The binder covers a mostly helical surface of an HNH endonuclease from Enterobacterales. One target helix presents a nonpolar face, with acidic side chains at one end and basic ones toward the other, and neighbouring loops complete the site.

The target sequence is: MFNVTRNIPAPQCLSRKVYNHKTVVNALDEIFHGKCYLCEQGNLMDPEIEHFIPHRDLDELKYDWNNLFLACSRCNSIKSDSFENLLDCTKSDVDVFSEIVHLAGNAITSGVQVYPRRKRPSRKVLNTVKLLDKCFNSSSTGLRGITRANLSEKLQDELFYFTGWRMKLVSDRSTEQEIQEAKNKLKPMCNVSYPFSVFWRWHLLTDIRVMKKFPRIRDELGF

The starting binder, a minibinder of 85 residues, is: MFFSKEEAKKIVKQAADFKKKVEKGKYDPDELLYRVLLARKILKSGQKSDDLKEYISIVVSILKKVGSEKYQEELKAFEEFLKKF

In silico complex, binder last:
């Protein structure tokens, strides 16, 4: 989960009680960097408008701009109306990245690890972790183009790219130039606009070899 | 993904060097992860060569030496792939 700023005004169609409209999807796509707000996959084939608070046919929730989020169809289906009291990634009062650890694992035999960073997490953090765990690890939903297998493939491809540069970063055989190249390749991956960016951030911060050699890696990569 | 003859020879040497670190009892778990992910990409590519077979064989020997439960499904898949050469 990653923080965003809702810096685009409500599309006019919401005042006419229409939310399922291209202008809403396009505005959410810009706000959320083309990513599902739950699983962080980019290049969505099936972008959907998700109601953060389940609307339950109430117009004040159904057409509230601040209640509309960009999700893939799989994550939207998993959340449905079953999850409430979650971290709101559009609010600046909590850094959602810092509250929840995300580790990619090998995605076939050891699933994605999402867990609270704090020993005594808030109820909102606990509920959000429970939803995210289902979004990454549930096998119970099969939707067009986006299944758990498809999500795992996208995540594994990025993990392979990440681990390749991470090895160059920490190798004793790397020159100063090769280390700087590895940092230059990893930096865009840590940007909020990059697919699964929260995983690359946490993989760096939890990596004993990286943190020993580059204790300021977070500051150097600008996240 | 496809591998040139030079790339295939390079990754075999890198895997052999890593195997020596594993035999000494101190290895980087994220290098193991990288080597396993690369073996999976080779399986998915369908590309076959003596060097690519050797790479996967070295990864199998490493996984057996480490004995990690984390990679048991990958180990089974790699062993099955090697039987089909």
């Amino acid at each position: 989960m990653f923080n965003v700023t809702r810096n685009i005004p409500a599309p006019q169609c919401l005042s006419r009680k229409v939310y399922n409209h291209k202008t809403v999807v396009n505005a959410l796509d810009e706000i959320f960097h083309g990513k599902c707000y739950l699983c962080e996959q980019g290049n969505l084939m099936d972008p959907e408008i998700e109601h953060f608070i389940p609307h339950r046919d109430l117009d004040e929730l159904k057409y509230d701009w601040n209640n509309l989020f960009l999700a893939c169809s799989r994550c939207n289906s998993i959340k449905s109306d079953s999850f409430e009291n979650l971290l709101d990634c559009t609010k600046s009062d909590v850094d959602v990245f810092s509250e929840i650890v995300h580790l990619a694992g090998n995605a076939i035999t050891s699933g994605v690890q999402v867990y609270p960073r704090r020993k005594r997490p808030s109820r909102k953090v606990l509920n959000t972790v429970k939803l995210l765990d289902k979004c990454f690890n549930s096998s119970s939903t099969g939707l067009r183009g986006i299944t758990r297998a498809n999500l795992s493939e996208k995540l594994q491809d990025e993990l392979f790219y990440f681990t390749g540069w991470r090895m160059k970063l920490v190798s004793d055989r790397s020159t100063e130039q090769e280390i700087q190249e590895a940092k230059n390749k990893l930096k865009p991956m840590c940007n909020v606009s990059y697919p699964f960016s929260v995983f690359w951030r946490w993989h760096l911060l939890t990596d004993i070899r990286v943190m020993k050699k580059f204790p300021r890696i977070r500051d150097e990569l600008g996240f | 993904m496809f591998f040139s003859k030079e790339e295939a020879k390079k990754i075999v040497k890198q895997a052999a060097d890593f195997k020596k670190k594993v035999e000494k009892g101190k290895y980087d778990p994220d290098e193991l992860l990288y080597r396993v992910l690369l073996a999976r990409k080779i399986l998915k590519s369908g590309q076959k060569s003596d060097d690519l077979k050797e790479y996967i064989s070295i990864v199998v020997s490493i996984l057996k030496k480490v004995g990690s439960e984390k990679y048991q499904e990958e180990l089974k898949a790699f062993e099955e792939f090697l039987k089909k050469f």

All structures and binding outcomes here are computed predictions, not measurements. The binder lays its second helix across the target's Leu159, Phe160, Thr163 and Met167, while its fourth helix and the preceding loop meet the target loop from Asn106 to Ser110. Each variant is compared with the template, meaning the best design so far, which is initially the starting binder.

The first variant combines F3L, K10E, K41R and K70D, and the change seems to do nothing to predicted binding. Binder positions 3 and 10 make no lasting contact with the target. Arg41, like the lysine before it, pairs with the target's Asp157 and rests on Phe160. Asp70 loses contact with the target's Ser110 but keeps a backbone hydrogen bond to Thr109. With so little altered, the template stays.

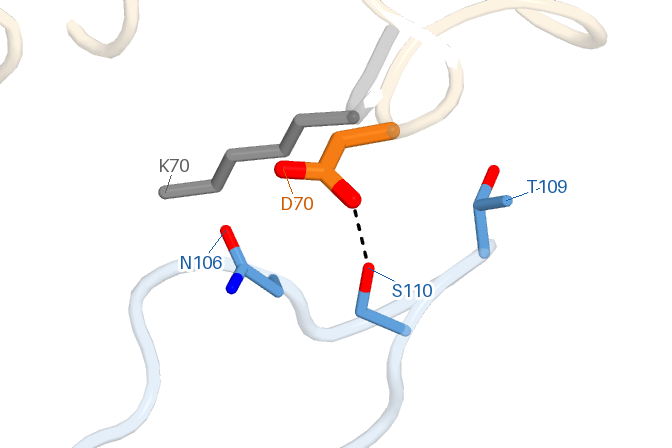
K70D near the target's Asn106, Thr109 and Ser110, with the old side chain gray, the new one orange and target residues blue. Each close-up shows one of several predicted models, with close polar atoms joined by dashes; the text counts only contacts that most of the models share.

After L37V and R40Y, the predicted affinity is much lower. The binder's Leu37 lies against the target's Leu159 and Phe160, whereas the shorter valine gives up Leu159 and touches Ile108. Tyr40 still meets the target's Ile108 but lacks the arginine's hydrogen bond to Gln156. Either loss could be responsible.

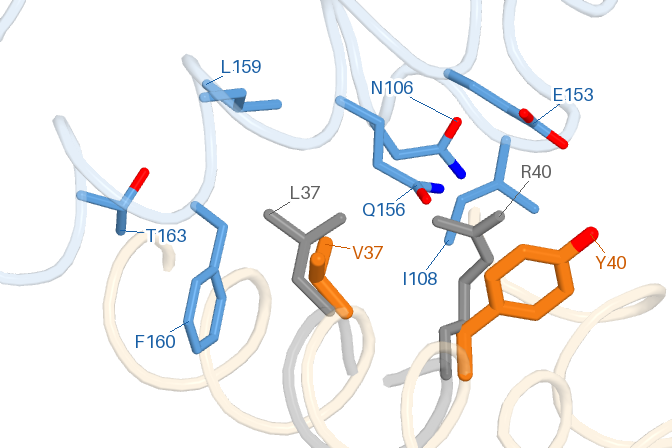
L37V and R40Y among the target's Ile108, Gln156, Leu159 and Phe160.

The K41I variant is predicted to engage the target less strongly than the template does. Isoleucine preserves the contact with the target's Phe160 but cannot form a salt bridge to Asp157. The binder's Lys44 picks up that partner, apparently without making good the loss. Lysine and arginine probably suit position 41 because each offers both a hydrocarbon stem and a charged tip.

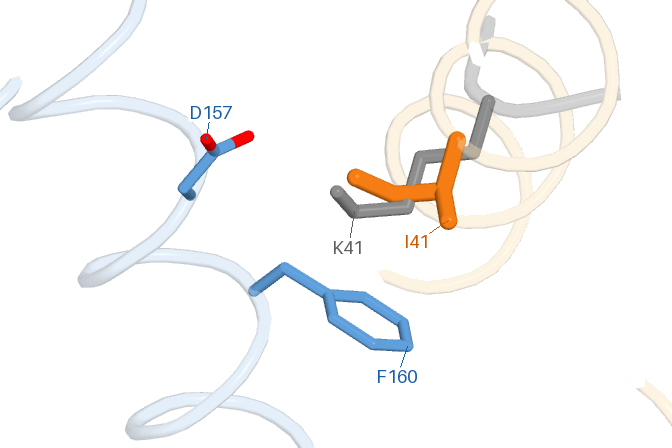
K41I beside the target's Asp157 and Phe160.

Together, E31T, Y34H, R40A and K70S presumably leave the binder on par with the template in predicted binding. Thr31 keeps the contact with the target's Met167, and His34 adds hydrogen bonds to Thr163 and the nearby target backbone. Ala40 no longer reaches the target's Ile108 or Gln156, and the backbone bond at position 70 moves from Thr109 to Asn106. Gains and losses may cancel, and none of these replacements is retained.

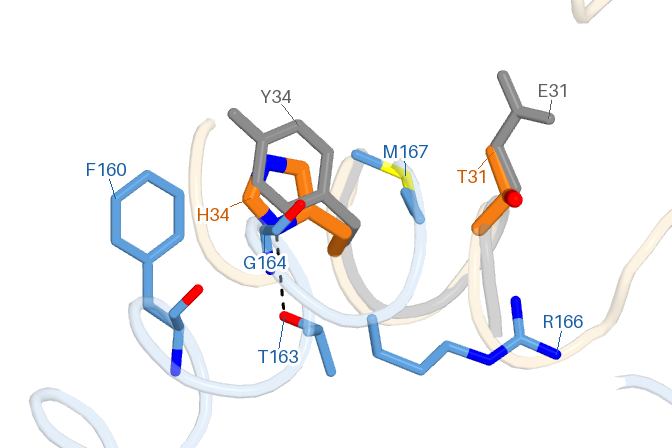
Y34H and E31T against the target's Phe160, Thr163, Gly164, Arg166 and Met167.

The combination of M1L, L37S, K41R and K44E seems to hurt predicted binding badly. Leu1 leaves the target's Phe160, the small, polar Ser37 loses Leu159, and Glu44 forfeits the lysine's salt bridge with Glu153. Arg41 still pairs with the target's Asp157, but the whole binder shifts and its Arg40 lets go of Gln156. Reduced nonpolar packing and the reversed charge are both plausible causes.

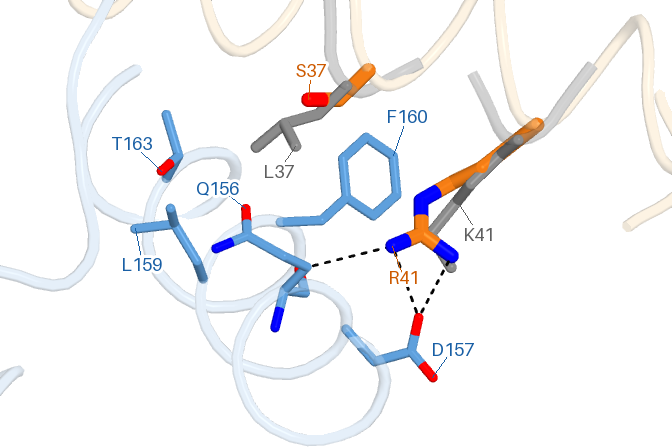
K41R and L37S near the target's Gln156, Asp157, Leu159 and Phe160.

With K44N and E74T, the computed affinity is lower. The neutral Asn44 has no salt bridge to the target's Glu153. The binder's Glu74 donates its side chain to hydrogen bonding with the target's Asn106 and Thr109, whereas the shorter threonine merely leans on Ile108. Polar contacts disappear at two separate places, so we cannot apportion the cost.

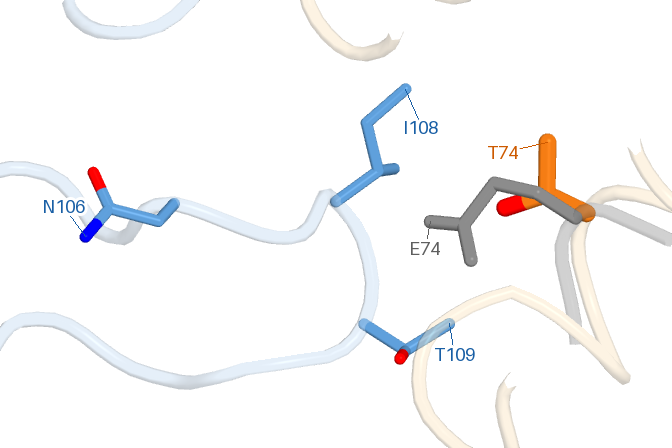
E74T beside the target's Asn106, Ile108 and Thr109.

A variant carrying only K44Y is expected to bind less strongly than the template. The salt bridge to the target's Glu153 goes, and the tyrosine finds no stable partner in exchange. Because this replacement stands alone, it is firmer evidence that a positive charge is useful at binder position 44.

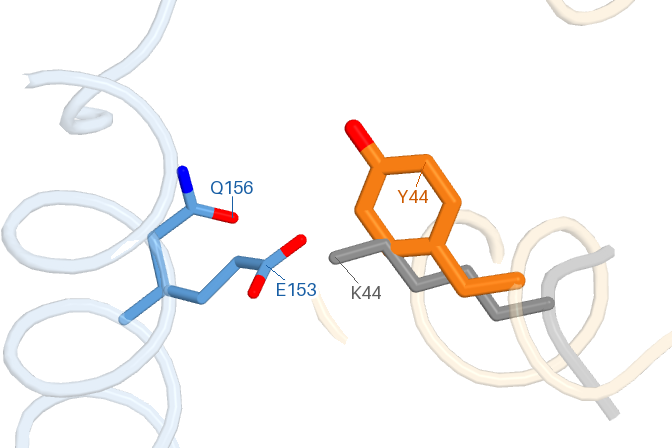
K44Y near the target's Glu153 and Gln156.

On its own, Y34H presumably makes the binder superior to the template in predicted binding. The tyrosine lies across the target's Phe160, Thr163, Gly164 and Met167. Histidine keeps most of that packing and adds hydrogen bonds to Thr163 and to the backbone of Phe160 and Gly164. Glycine leaves the backbone exposed, which may suit a compact polar ring. This variant becomes the template, and it suggests that the three replacements accompanying Y34H earlier jointly masked a benefit.

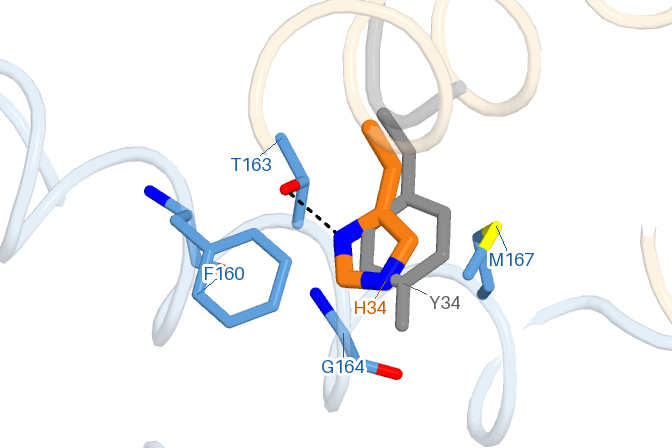
Y34H against the target's Phe160, Thr163, Gly164 and Met167.

The D28V change seems to do severe harm to predicted binding. In the template, the binder's Asp28 sits in a loop and forms salt bridges with the target's Arg166 and Arg209. Valine cannot balance either charge, so the likely explanation is the loss of an electrostatic anchor. The variant has no reliably modelled placement on the target, so its own contacts cannot be described.

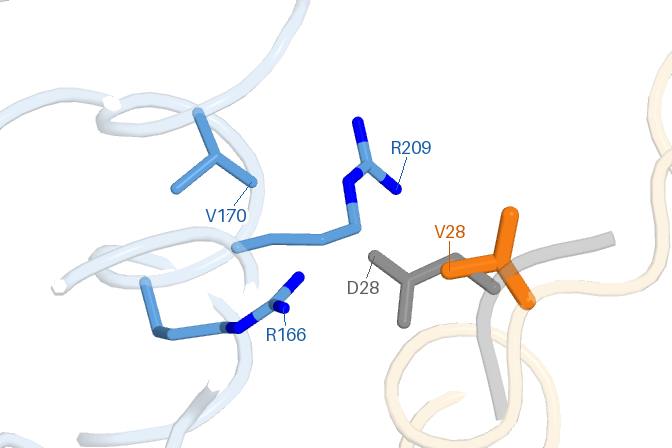
D28V near the target's Arg166, Val170 and Arg209.

After K21D and D30M, the predicted affinity is higher. Binder position 21 has no persistent target contact before or after. Asp30 pairs with the target's Arg166 but also lies close to the negatively charged Asp207. Methionine trades away both the salt bridge and the repulsion, and settles against Phe162 and Arg166. That exchange may explain the gain, although K21D could contribute. Both replacements enter the template.

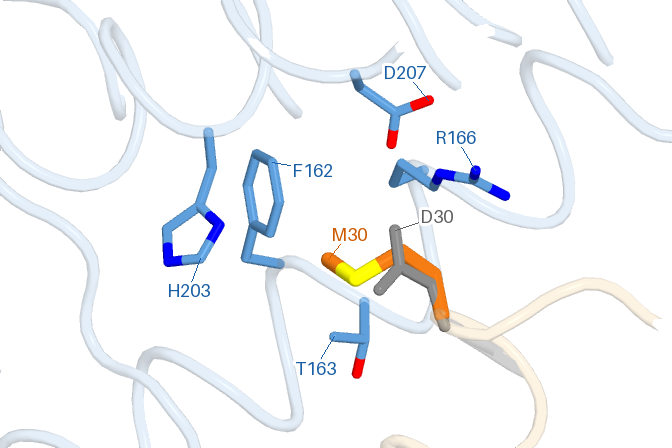
D30M among the target's Phe162, Arg166, His203 and Asp207.

The E73Q variant is predicted to engage the target about as strongly as the template does. Glutamate and glutamine are similar in size, and both rest against the target's Thr109. The charge at this binder position appears to matter little, and the template keeps Glu73.

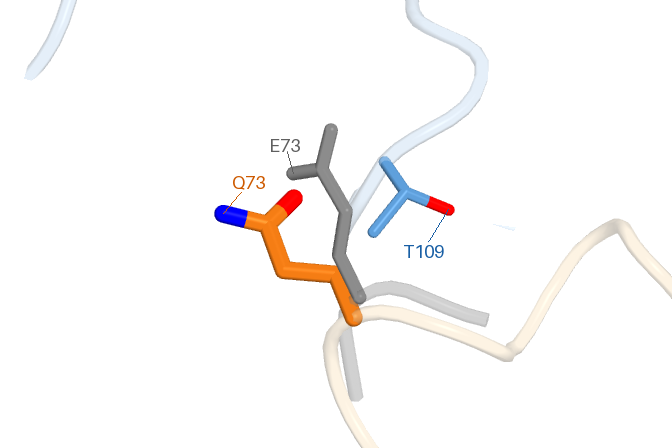
E73Q beside the target's Thr109.

In terms of modelled binding, K70S leaves the binder level with the template. Lys70 now makes a backbone hydrogen bond to the target's Asn106, and serine keeps it while adding one to Thr109. Main-chain bonds need no particular side chain, which may explain this tolerance. The replacement is not adopted.

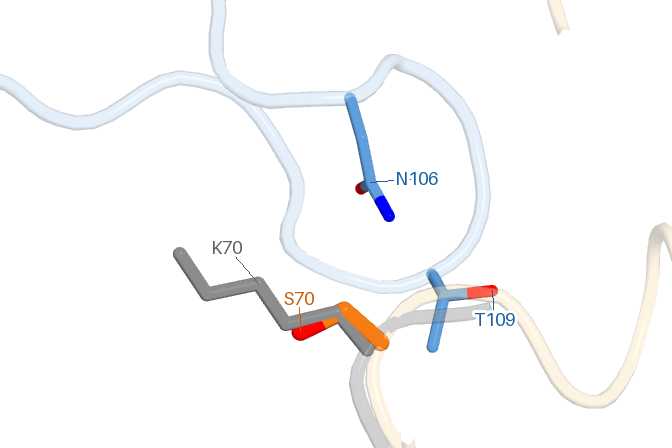
K70S beside the target's Asn106 and Thr109.

The set E31M, H34K, R40T and K70R seems to hurt greatly in the prediction. Met31 maintains contact with the target's Met167, and Arg70 bonds to Asn106. Lys34, however, loses the histidine's hydrogen bonds and its contact with Met167, while Thr40 loses the target's Gln156 and only grazes Ile108. The binder's Lys44 also parts from Glu153. Removing the ring at position 34 is a reasonable suspect, but its effect is not isolated.

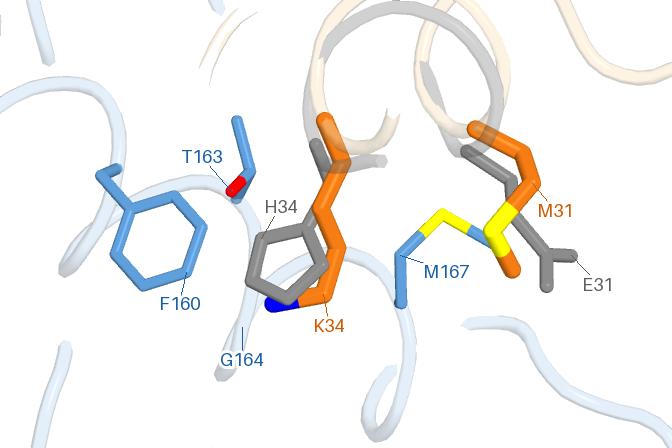
H34K and E31M against the target's Phe160, Thr163, Gly164 and Met167.

With E31T, L33V, R35F and E79Q, the expected affinity is higher. Thr31 adds a hydrogen bond to the target's Arg166, and Phe35 lies against Met167, which the arginine hardly reaches. Aromatic rings generally pair well with methionine. Val33 keeps the target's Asn106 but gives up Leu159 and Thr163, and position 79 stays off the interface. Elsewhere, the binder's Asp17 and Asp21 now meet the target's Arg173, although its Lys10 approaches the similarly charged Lys168. The credit belongs to the group, and all four replacements join the template.

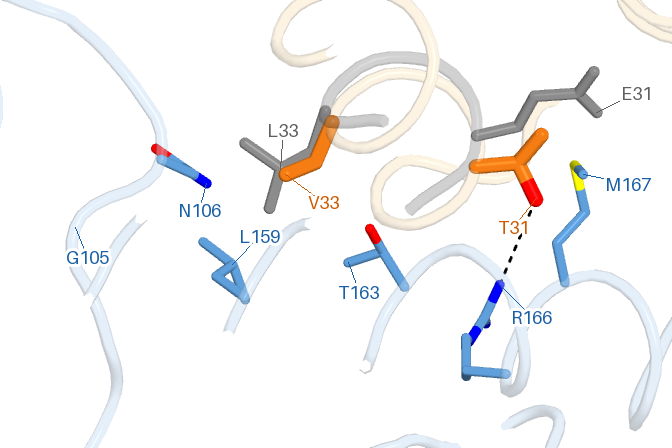
L33V and E31T near the target's Asn106, Leu159, Thr163, Arg166 and Met167.

The H34Y variant, which restores the original ring, is computed to bind about as strongly as the template. The histidine's hydrogen bonds vanish, but tyrosine covers the same target residues. The binder's Val33 also gains contact with the target's Leu159 and Thr163, and its Arg40 with Ile108, perhaps in compensation. The advantage of histidine thus appears to depend on its surroundings. His34 stays in the template.

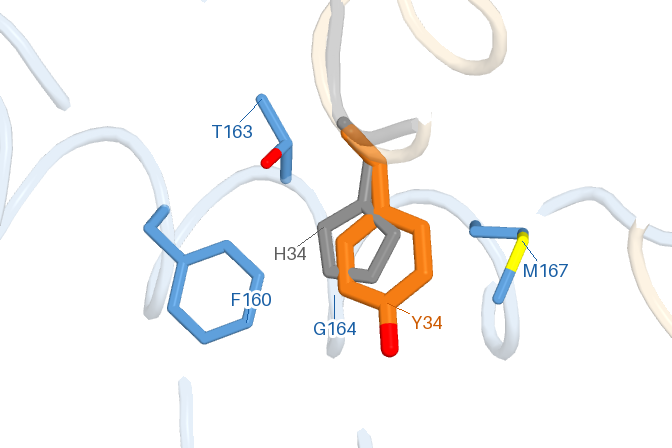
H34Y against the target's Phe160, Thr163, Gly164 and Met167.

Taken together, Y27E, M30D, L38M and E74A presumably make the binder inferior to the template in predicted binding. Glu27 retains a backbone bond to the target's Arg209, and Met38 remains on Phe160. Asp30 recovers the salt bridge to the target's Arg166 along with the repulsion from Asp207. Glu74 by now lies against the target's Ala107 and Ile108 and bonds to the latter's backbone, and alanine keeps almost none of this. Positions 30 and 74 are the likelier sources of the decline.

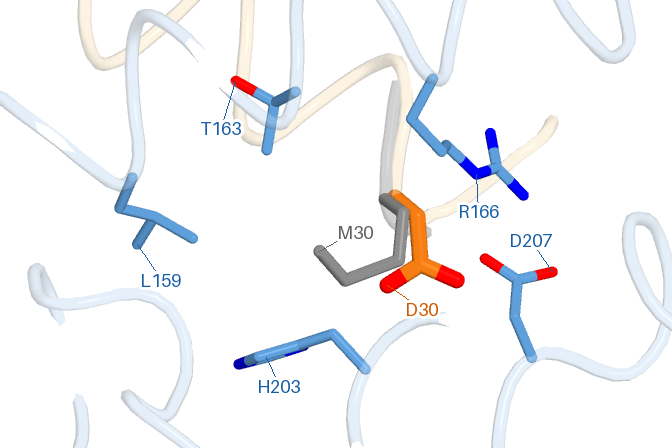
M30D near the target's Thr163, Arg166, His203 and Asp207.

The E73I change seems to make no difference to predicted binding. Isoleucine stays against the target's Thr109 and loses Ile108, while the binder's Tyr71 gains contact with Asn106. Acidic, neutral polar and nonpolar side chains have all been accommodated at position 73, suggesting an undemanding contact. The template is unchanged.

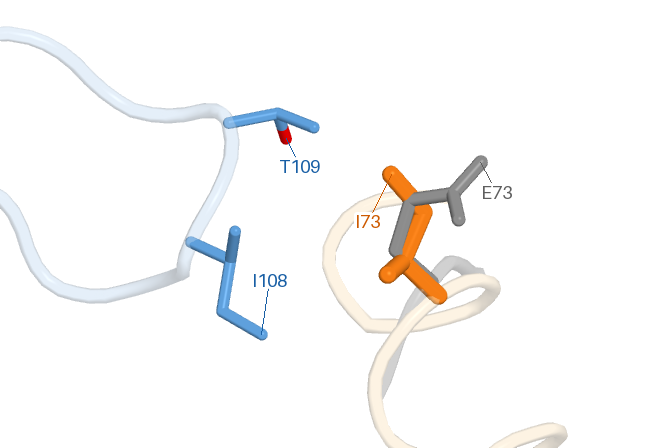
E73I beside the target's Ile108 and Thr109.

After L37M, K70L, E73P and E74Y, the modelled affinity is far lower. The binder adopts a different pose, with Met37 missing the target's Leu159, Leu70 moving from Thr109 to Arg166, and Pro73 meeting Asn106. Tyr74 spreads over the target's Asn106, Ile108 and Phe160 and bonds to Gln156. Proline may disturb the fourth helix, and the bulky tyrosine may not fit the original arrangement. New contacts in a rearranged complex are no guarantee of improvement.

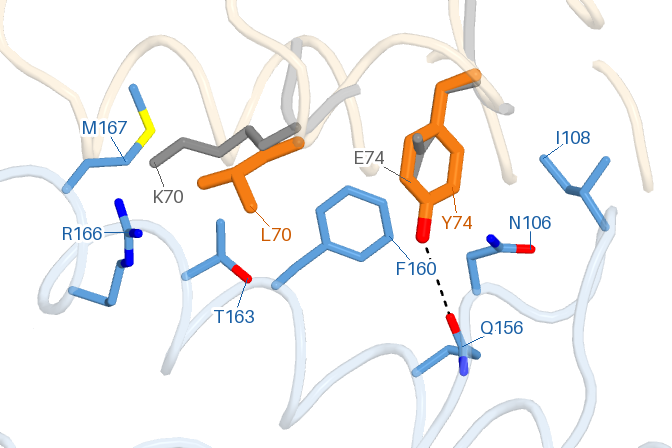
E74Y and K70L, with the old binder laid onto the new pose, near the target's Asn106, Ile108, Gln156, Phe160 and Arg166.

The best design overall is the standing template, which carries K21D, D30M, E31T, L33V, Y34H, R35F and E79Q. It is predicted to bind far better than the starting binder, and its interface is modelled with confidence.

Its sequence is: MFFSKEEAKKIVKQAADFKKDVEKGKYDPMTLVHFVLLARKILKSGQKSDDLKEYISIVVSILKKVGSEKYQEELKAFQEFLKKF

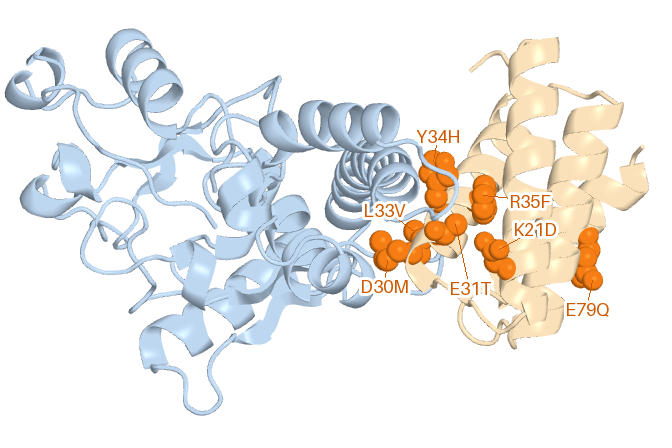
The final complex, with the target pale blue, the binder pale orange and side chains that differ from the start shown as orange spheres.

For this target, the predictions favor a nonpolar centre flanked by matched charges. Single replacements give the clearest evidence: the binder wants an acid at position 28 for the target's Arg166 and Arg209, lysine or arginine at 41 for Asp157, and lysine at 44 for Glu153. Between these groups, position 34 favors a ring over the target's Thr163 and Gly164, with histidine matching or exceeding tyrosine.

Evidence from combined replacements is less certain. It favors binder Leu37 on the target's Leu159 and Phe160, Met30 beside Arg166, Thr31 and Phe35 around Met167, Asp21 toward Arg173, and Glu74 against the loop around Ile108. Binder positions 70 and 73 accept several side chains, while the need for Arg40 remains unresolved. The predictions argue most clearly against removing the charges at 28, 41 and 44, and more tentatively against replacing Leu37, placing an acid near the target's Asp207, or putting proline in the binder's fourth helix.